The target was the ECF-subfamily RNA polymerase sigma-24 subunit from Terriglobia.

Target sequence: MTVQERAEKIYETERAAVYTYLLYFGLPAARAQELAQDAFLAMYRRMLKGGEIENPRAWLYRVAHNLAMRSHVREPKFDELSEMMEPADLQPDPERSLIEKSRKAALRQAVRGLSPQQKNCLYLRVQGLRYREIGEAIGISTSAVGEFLRRAAVRLKEVMNA

Starting minibinder sequence: VTREERRARWNDEEDDAEDRRVLGPEKAAALREVVRALRQIELDDLELGKVVPVENLPGLSLEAFRRAIRRRFFGEDQ

Co-folded model of the target and the binder:
């Protein structure tokens, strides 16, 4: 496989997750698309120089994280007016859907209330990154990742059990 | 990306082992519940059509990536 074919395969596999991370970082959708593409172009450039990237996912999240940190975009309002506009009639079962919609909204709101490091660790863990990979991406120790995830889990589980 | 394709990117056995190794079994169980709930929200959003497929986002299509490579590394901007 050529370098470009390898990069395209990684792009197709990982672009959704990298984009989602940037949205959860708080970037507007257009900016998140731009920065996700920049991260993958940086990966392609490194691959062209003969650099083997041992763990492309962790590397991409590190680059995407740094690009987002250098952005001066204000954190957008959480699920802003779109949550107010969410159509209930799209649910499979109206009675059951209303309960599930309320639980989902409460969980999303609880996630927005987490500290930035808790949010970053949680989103990367949801994407399946290992603790060491998360720590490398956001510049903290593995034990710190574990503590942020523990605190996030305690908080969110309270909401799930409410 | 389909619900099945998104689900296939996650490995429950690997995730459990990783959480248990770092947090211990009790705290790992709590985190797994939370992560599963958040992952289910992502799957439900895909099923309900609340997420524009990333391949259809103009900045993230494969064609956009190919064009950016040509522009950056093969001089098509010139």
């Amino acid at each position: 496989m050529t370098v470009q074919e390898r990069a395209e395969k990684i792009y197709e596999t990982e672009r959704a997750a990298v984009y989602t991370y940037l949205l959860y970082f708080g970037l507007p959708a257009a900016r998140a698309q731009e920065l996700a593409q920049d991260a993958f172009l940086a990966m392609y450039r490194r691959m062209l120089k003969g650099g083997e990237i041992e763990n492309p996912r962790a590397w991409l999240y590190r680059v995407a994280h740094n690009l987002a940190m250098r952005s001066h975009v204000r954190e957008p309002k959480f699920d802003e007016l779109s949550e107010m506009m969410e159509p209930a009639d799209l649910q499979p079962d109206p009675e059951r859907s209303l309960i599930e919609k309320s639980r989902k909204a409460a969980l999303r709101q609880a996630v927005r209330g987490l500290s930035p490091q808790q949010k970053n660790c949680l989103y990367l863990r949801v994407q399946g990154l290992r603790y060491r990979e998360i720590g490398e991406a956001i510049g903290i120790s593995t034990s710190a990742v574990g503590e942020f995830l523990r605190r996030a889990a305690v908080r969110l589980k309270e909401v799930m059990n409410a | 990306v389909t619900r099945e394709e998104r689900r296939a990117r996650w490995n429950d056995e690997e995730d459990d082992a990783e959480d248990r190794r770092v947090l211990g079994p009790e705290k790992a169980a709590a985190l797994r519940e939370v992560v599963r709930a958040l992952r289910q929200i992502e799957l439900d959003d895909l099923e309900l059509g609340k997420v524009v497929p990333v391949e259809n986002l103009p900045g993230l299509s494969l064609e956009a990536f190919r064009r950016a490579i040509r522009r950056r590394f093969f001089g098509e901007d010139q």

All structures and binding effects described here were predicted computationally, and none was measured.

## Round 1

Binder leucine 48, which grazed target Leu90, was mutated to glutamine, and valine 51, which had no stable contact, to isoleucine. The variant was a better predicted binder and became the parent sequence. Gln48 hydrogen-bonded to target Lys104, and Ile51 packed against target Leu23. The longer loop side chain plausibly reached a hydrophobic surface that valine missed, although either mutation could have contributed.

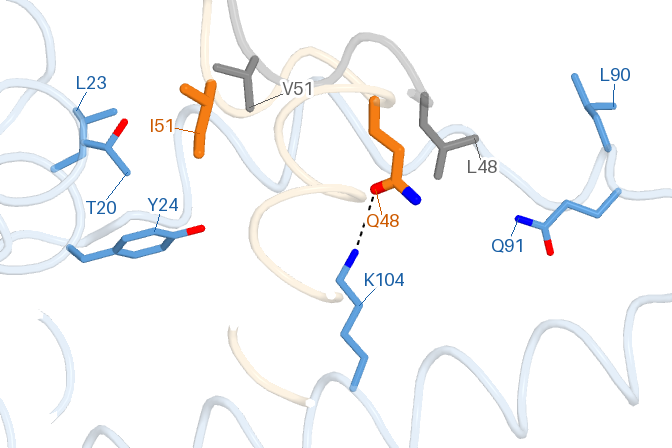
Valine 51 to isoleucine and leucine 48 to glutamine (old side chains gray, new orange), with target Leu23, Tyr24, Leu90 and Lys104 (blue). These views use one predicted model apiece and draw its polar contacts as dashes; the text goes by what most predictions agree on, which may be fewer bonds.

## Round 2

Two binder residues without persistent target contacts were mutated, leucine 46 to phenylalanine and glutamate 55 to aspartate. Predicted binding was essentially unchanged, and the parent sequence was kept. Phe46 remained unengaged, while Asp55 formed a salt bridge with target Arg15 that apparently added little.

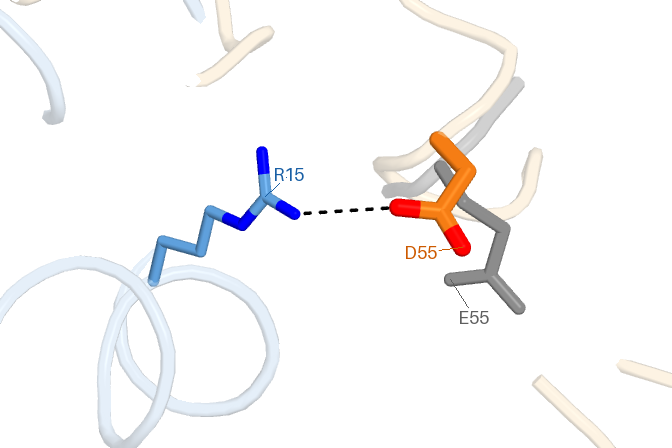
Glutamate 55 to aspartate, with target Arg15.

## Round 3

Binder glutamine 48, hydrogen-bonded to target Lys104, was mutated to arginine, and leucine 57, resting against target Tyr19 and Gln33, to proline. The pair was computed to be unfavorable and was discarded. Arg48 formed a salt bridge with target Glu100 but lay near the positive Lys104, and Pro57 lost the loop's packing at that position. Repulsion, lost packing or both may have outweighed the new bridge.

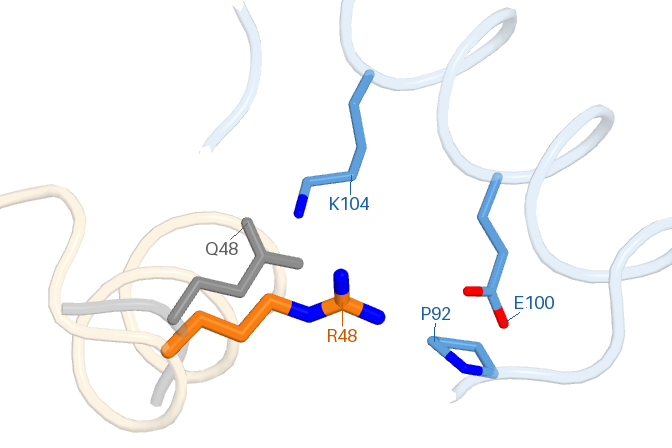
Glutamine 48 to arginine, with target Pro92, Glu100 and Lys104.

## Round 4

The mutations were leucine 60 to asparagine and phenylalanine 73 to serine. Binder Leu60 had packed against target Tyr19, Gln33 and Gln37, and Phe73 against target Tyr44, Arg45 and Leu48. The computed effect was neutral, leaving the parent sequence in place. Asn60 retained backbone hydrogen bonds to target Tyr11 and Arg15 and bonded to Gln33, while Ser73 bonded to target Tyr44. Polar contacts may have compensated for reduced packing.

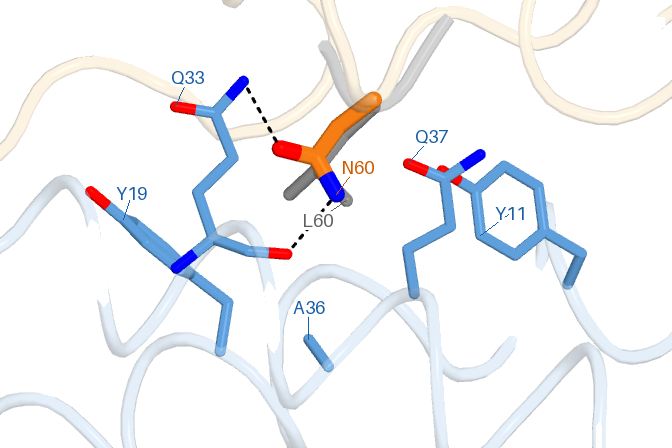
Leucine 60 to asparagine, with target Tyr11, Tyr19, Gln33 and Gln37.

## Round 5

In binder helix 3, leucine 31 was mutated to serine and alanine 37 to phenylalanine. The former had touched target Leu149 and Ala153, the latter Met160. The variant was neither a better nor a poorer predicted binder and was not retained. Ser31 made only marginal contact, whereas Phe37 spread across target Arg103, Lys104, Leu107 and Met160, so a loss and a gain possibly cancelled.

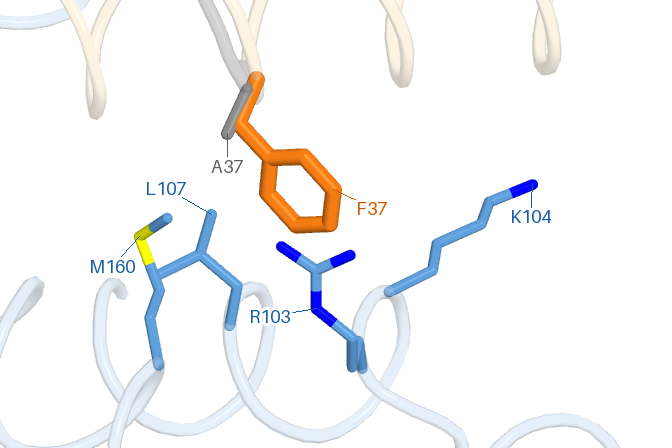
Alanine 37 to phenylalanine, with target Arg103, Lys104, Leu107 and Met160.

## Round 6

This round combined glutamine 48 to aspartate, lysine 50 to glutamine and arginine 72 to lysine. Binder Gln48 had bonded to target Lys104, Lys50 had touched target Ser82 and Met85 near Lys104 and Arg108, and Arg72 had lain near target Arg45. Predicted binding hardly moved, and the parent sequence stood. Asp48 and Gln50 disengaged, while Lys72 still faced a like charge. The lost contacts were perhaps minor, or offset by reduced repulsion at position 50.

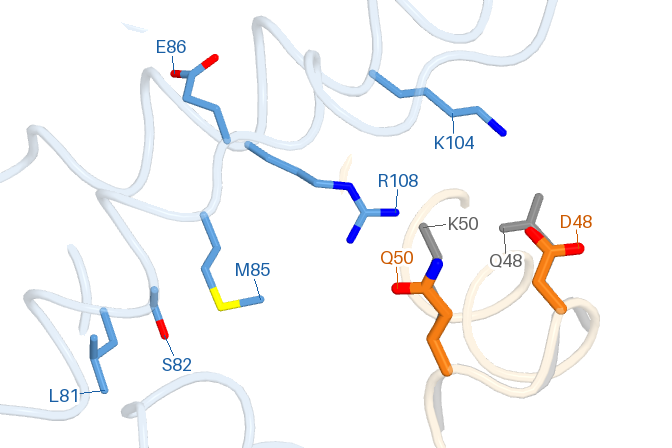
Lysine 50 to glutamine and glutamine 48 to aspartate, with target Ser82, Met85, Lys104 and Arg108.

## Round 7

Binder glutamate 42 was mutated to tyrosine and glutamine 48 to proline. Glu42 had packed against target Thr20 and Tyr24 and hydrogen-bonded to Gln127; Gln48 had bonded to target Lys104. The result, a poorer predicted binder, was dropped. Tyr42 kept only the Thr20 contact, and Pro48 had no stable partner. Lost hydrogen bonding or proline's disruption of helix 3 could explain the decline.

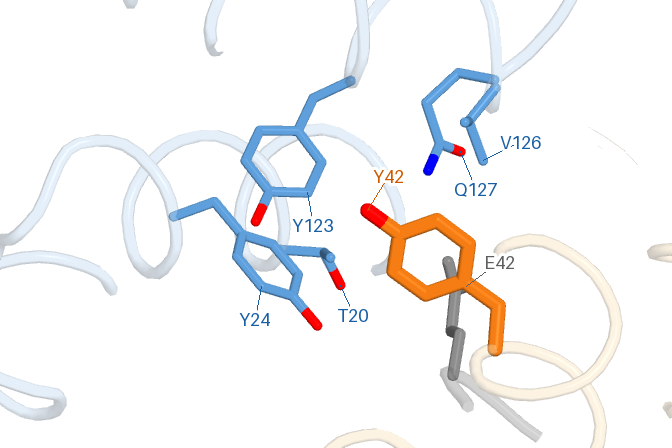
Glutamate 42 to tyrosine, with target Thr20, Tyr24 and Gln127.

## Round 8

Binder arginine 39, which touched target Val126 and bonded to its backbone, was mutated to methionine, and leucine 60, whose backbone bonded to target Tyr11 and Arg15, to glutamate. The combination was computed to be unfavorable and was set aside. Met39 preserved only the packing. Glu60 gained a salt bridge to target Arg15 and side-chain bonds to Tyr11 and Gln33, but lost leucine's packing and backbone bonds. These gains apparently could not offset the losses.

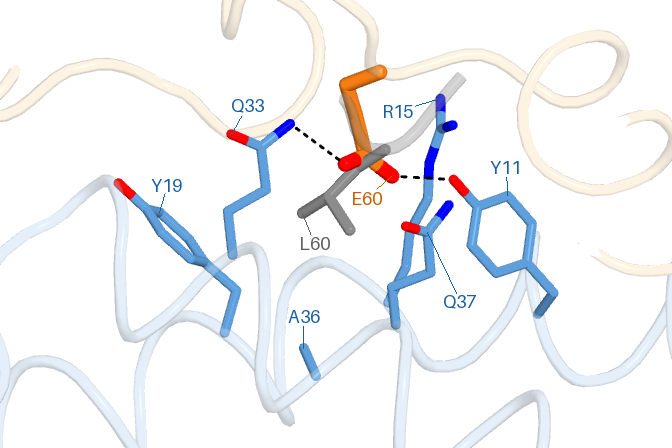
Leucine 60 to glutamate, with target Tyr11, Arg15, Tyr19 and Gln33.

## Round 9

The mutations were leucine 46 to phenylalanine, alanine 64 to glycine and phenylalanine 73 to valine. Binder Leu46 had been unengaged, Ala64 had grazed target Gln37, and Phe73 had contacted target Tyr44, Arg45 and Leu48. Together they were computed to be favorable, and all entered the parent sequence. Val73 still touched Tyr44 and Arg45, while Phe46 and Gly64 added no contacts. Binder Ala68 and Arg72 newly engaged target Gln37, and Leu60 reached target Ala36. Smaller side chains may have let helix 4 settle closer, but no mutation was tested alone.

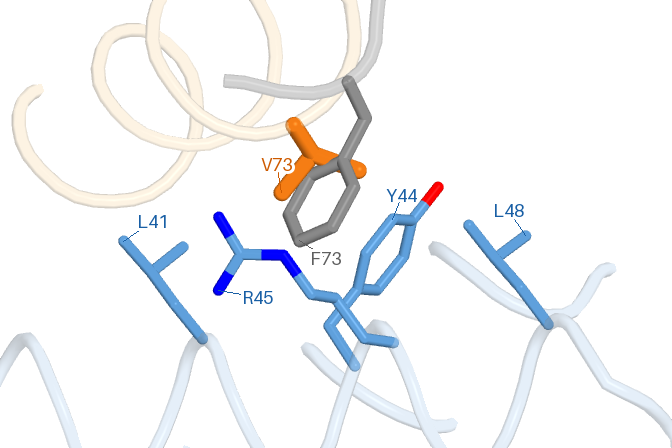
Phenylalanine 73 to valine, with target Leu41, Tyr44, Arg45 and Leu48.

## Round 10

Binder glutamate 42, contacting target Thr20, Tyr24 and Gln127, was mutated to histidine, and leucine 60, nestled among target Tyr19, Gln33, Ala36 and Gln37, to tyrosine. This gave a much poorer predicted binder, which was rejected. His42 made only glancing contact and lost the Gln127 bond. Tyr60 packed widely but gave up its backbone bond to target Tyr11, suggesting that extra bulk did not replace well-placed hydrogen bonds.

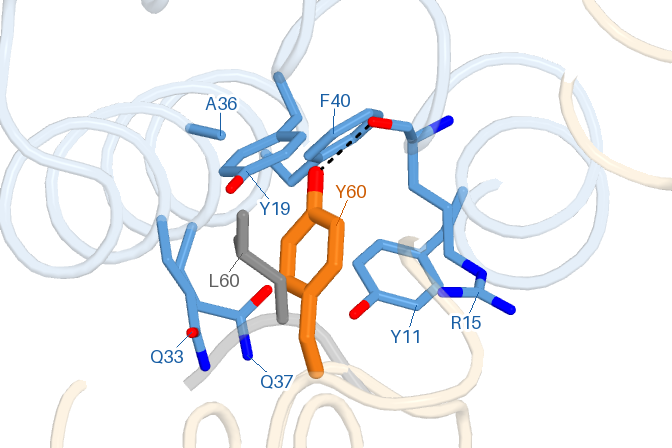
Leucine 60 to tyrosine, with target Tyr11, Arg15, Tyr19, Gln33 and Ala36.

## Round 11

Aspartate 44 to asparagine, valine 54 to alanine and phenylalanine 65 to leucine were introduced together. Binder Asp44 had formed a salt bridge with target Lys104, Val54 had touched target Arg15, Ala16 and Tyr19, and Phe65 had sat among target Ala7, Glu8, Tyr11, Phe40 and Leu41. The set was computed to be strongly unfavorable and was discarded. Asn44 lost the bridge, Ala54 lost Tyr19, and Leu65 reached only Tyr11. An underfilled pocket at position 65 was a plausible contributor, alongside the other losses.

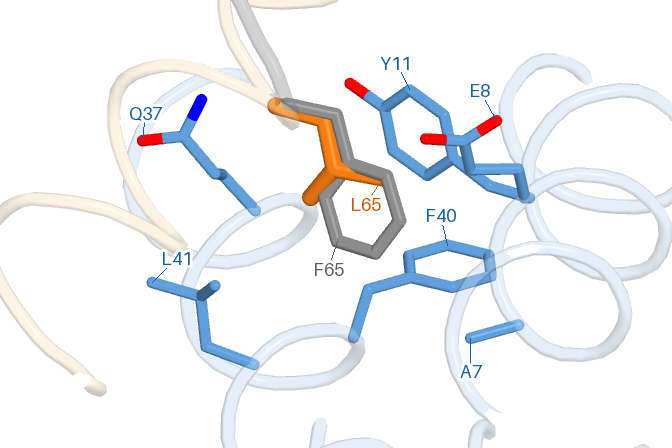
Phenylalanine 65 to leucine, with target Ala7, Glu8, Tyr11, Phe40 and Leu41.

## Round 12

Binder glutamate 42, the partner of target Thr20, Tyr24 and Gln127, was mutated to tyrosine, and the unengaged loop residue asparagine 56 to leucine. The variant was a poorer predicted binder, so the parent sequence was kept. Tyr42 again touched only Thr20, and Leu56 found no partner. Together with round 7, this pointed to the loss of glutamate's contacts as the likely cause.

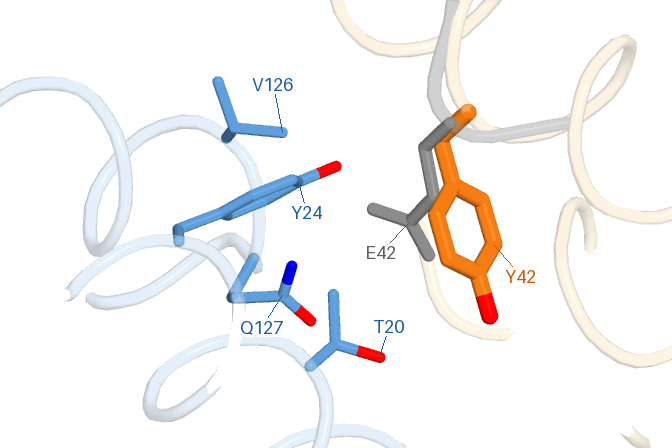
Glutamate 42 to tyrosine, with target Thr20, Tyr24, Val126 and Gln127.

## Round 13

The mutations were arginine 6 to serine, aspartate 44 to phenylalanine and alanine 68 to leucine. Binder Arg6 had bonded to target Thr20, Asp44 had paired with target Lys104, and Ala68 had touched target Gln37 and Leu41. They were computed to be unfavorable and were not carried forward. Ser6 disengaged, Phe44 merely packed against Lys104, and Leu68 gained no new partners. Losing the polar interactions probably cost more than the added hydrophobic bulk returned.

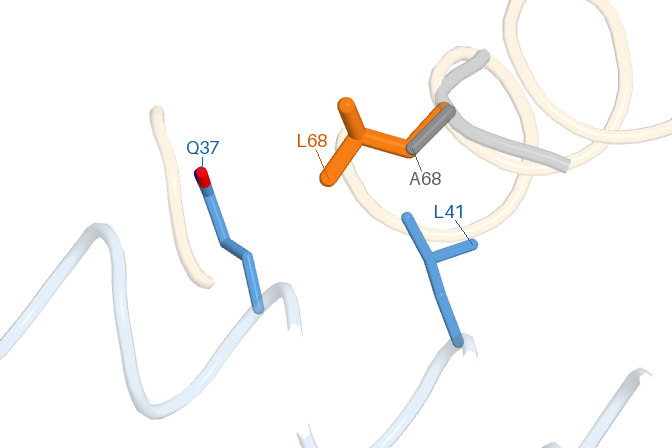
Alanine 68 to leucine, with target Gln37 and Leu41.

## Round 14

Binder leucine 31, lying against target Leu149 and Ala153, was mutated to glutamate, and isoleucine 51, against target Leu23, Tyr24 and Phe78, to valine. A far poorer predicted binder resulted, and the parent sequence stood. Val51 lost its packing. Glu31 engaged target Arg125 and Tyr131, while binder Asp15 lost its bonds to Arg125. Because serine had been tolerated at position 31 alongside Phe37, competition for Arg125 or the shortened residue 51 seemed likelier causes than leucine's removal alone.

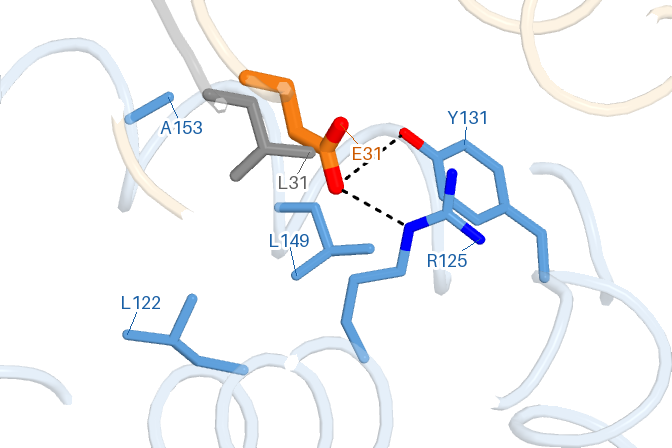
Leucine 31 to glutamate, with target Arg125, Tyr131, Leu149 and Ala153.

## Round 15

This round combined glutamate 42 to methionine, glutamate 55 to glycine and leucine 62 to methionine. Binder Glu42 had contacted target Thr20, Tyr24 and Gln127, Glu55 had brushed target Arg15, and Leu62 had touched target Glu8 and Glu12. The mutations were computed to be highly unfavorable and were dropped. Met42 packed against target Tyr24 and Val126 without bonding to Gln127, Gly55 stayed peripheral, and Met62 additionally reached target Tyr11. Losing Glu42 was again implicated, perhaps compounded by a more flexible loop.

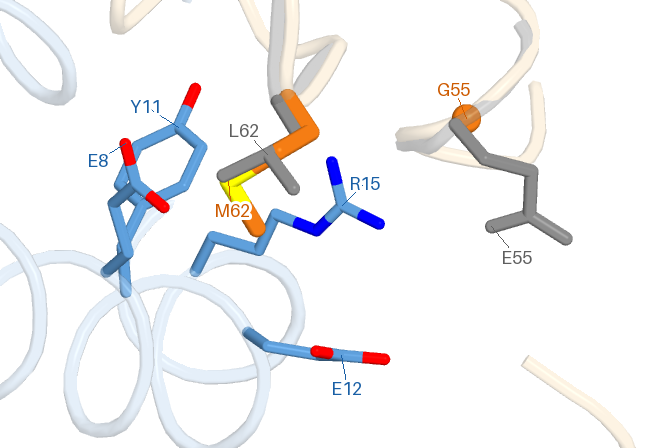
Leucine 62 to methionine and glutamate 55 to glycine, with target Glu8, Tyr11, Glu12 and Arg15.

## Round 16

The mutations were tryptophan 10 to arginine, valine 22 to lysine and isoleucine 69 to histidine. Binder Trp10 had bonded to the backbone of target Val126, Val22 had touched target Tyr131, and Ile69 had contacted target Gln4 and Tyr44. The variant was a poorer predicted binder and was not retained. Arg10 disengaged, Lys22 still touched Tyr131, and His69 bonded to Tyr44 but lost Gln4. Replacing hydrophobic interface residues with polar ones may have made their burial costlier.

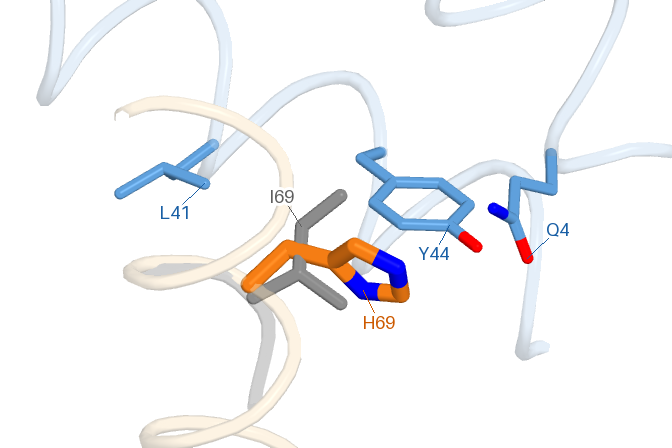
Isoleucine 69 to histidine, with target Gln4, Leu41 and Tyr44.

## Final design

The best design came from round 9 and was a far better predicted binder than the start. It carried leucine 46 to phenylalanine, leucine 48 to glutamine, valine 51 to isoleucine, alanine 64 to glycine and phenylalanine 73 to valine.

Final sequence: VTREERRARWNDEEDDAEDRRVLGPEKAAALREVVRALRQIELDDFEQGKIVPVENLPGLSLEGFRRAIRRRVFGEDQ

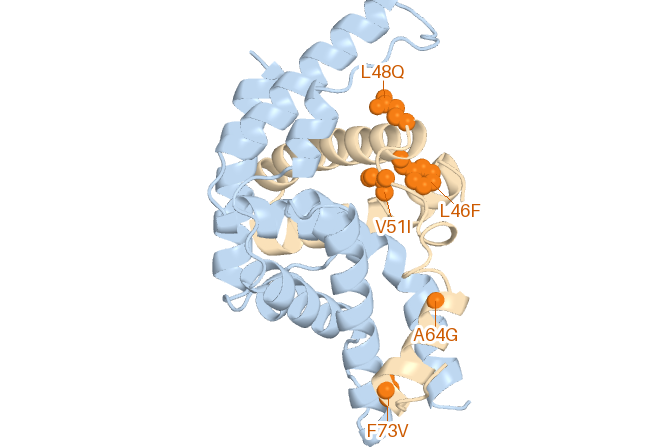
The final complex, with the target pale blue, the binder pale orange and side chains differing from the start as orange spheres.

The predictions favored acidic binder residues facing the target's basic and polar groups, most consistently Glu42 at target Gln127, and also Asp44 at target Lys104. Binder Asp15, Glu18 and Asp19 engaged target Arg125, Arg130 and Tyr131, and Leu38 packed against target Leu107, Leu122 and Val126, although these positions were never varied. Hydrophobic packing appeared to favor aromatic Phe65 and aliphatic Ile51, Val54, Leu57 and Ile69 on the binder. Position 60 accepted leucine or asparagine, both preserving backbone bonds to target Tyr11 and Arg15, and position 73 accepted smaller residues.

Since mutations always came in combination, these preferences remained inferences. Within that limit, the predictions favored avoiding neutral replacements for binder Glu42 or Asp44, glutamate at position 31, glutamate or tyrosine at position 60, and shorter side chains at positions 51, 54 and 65.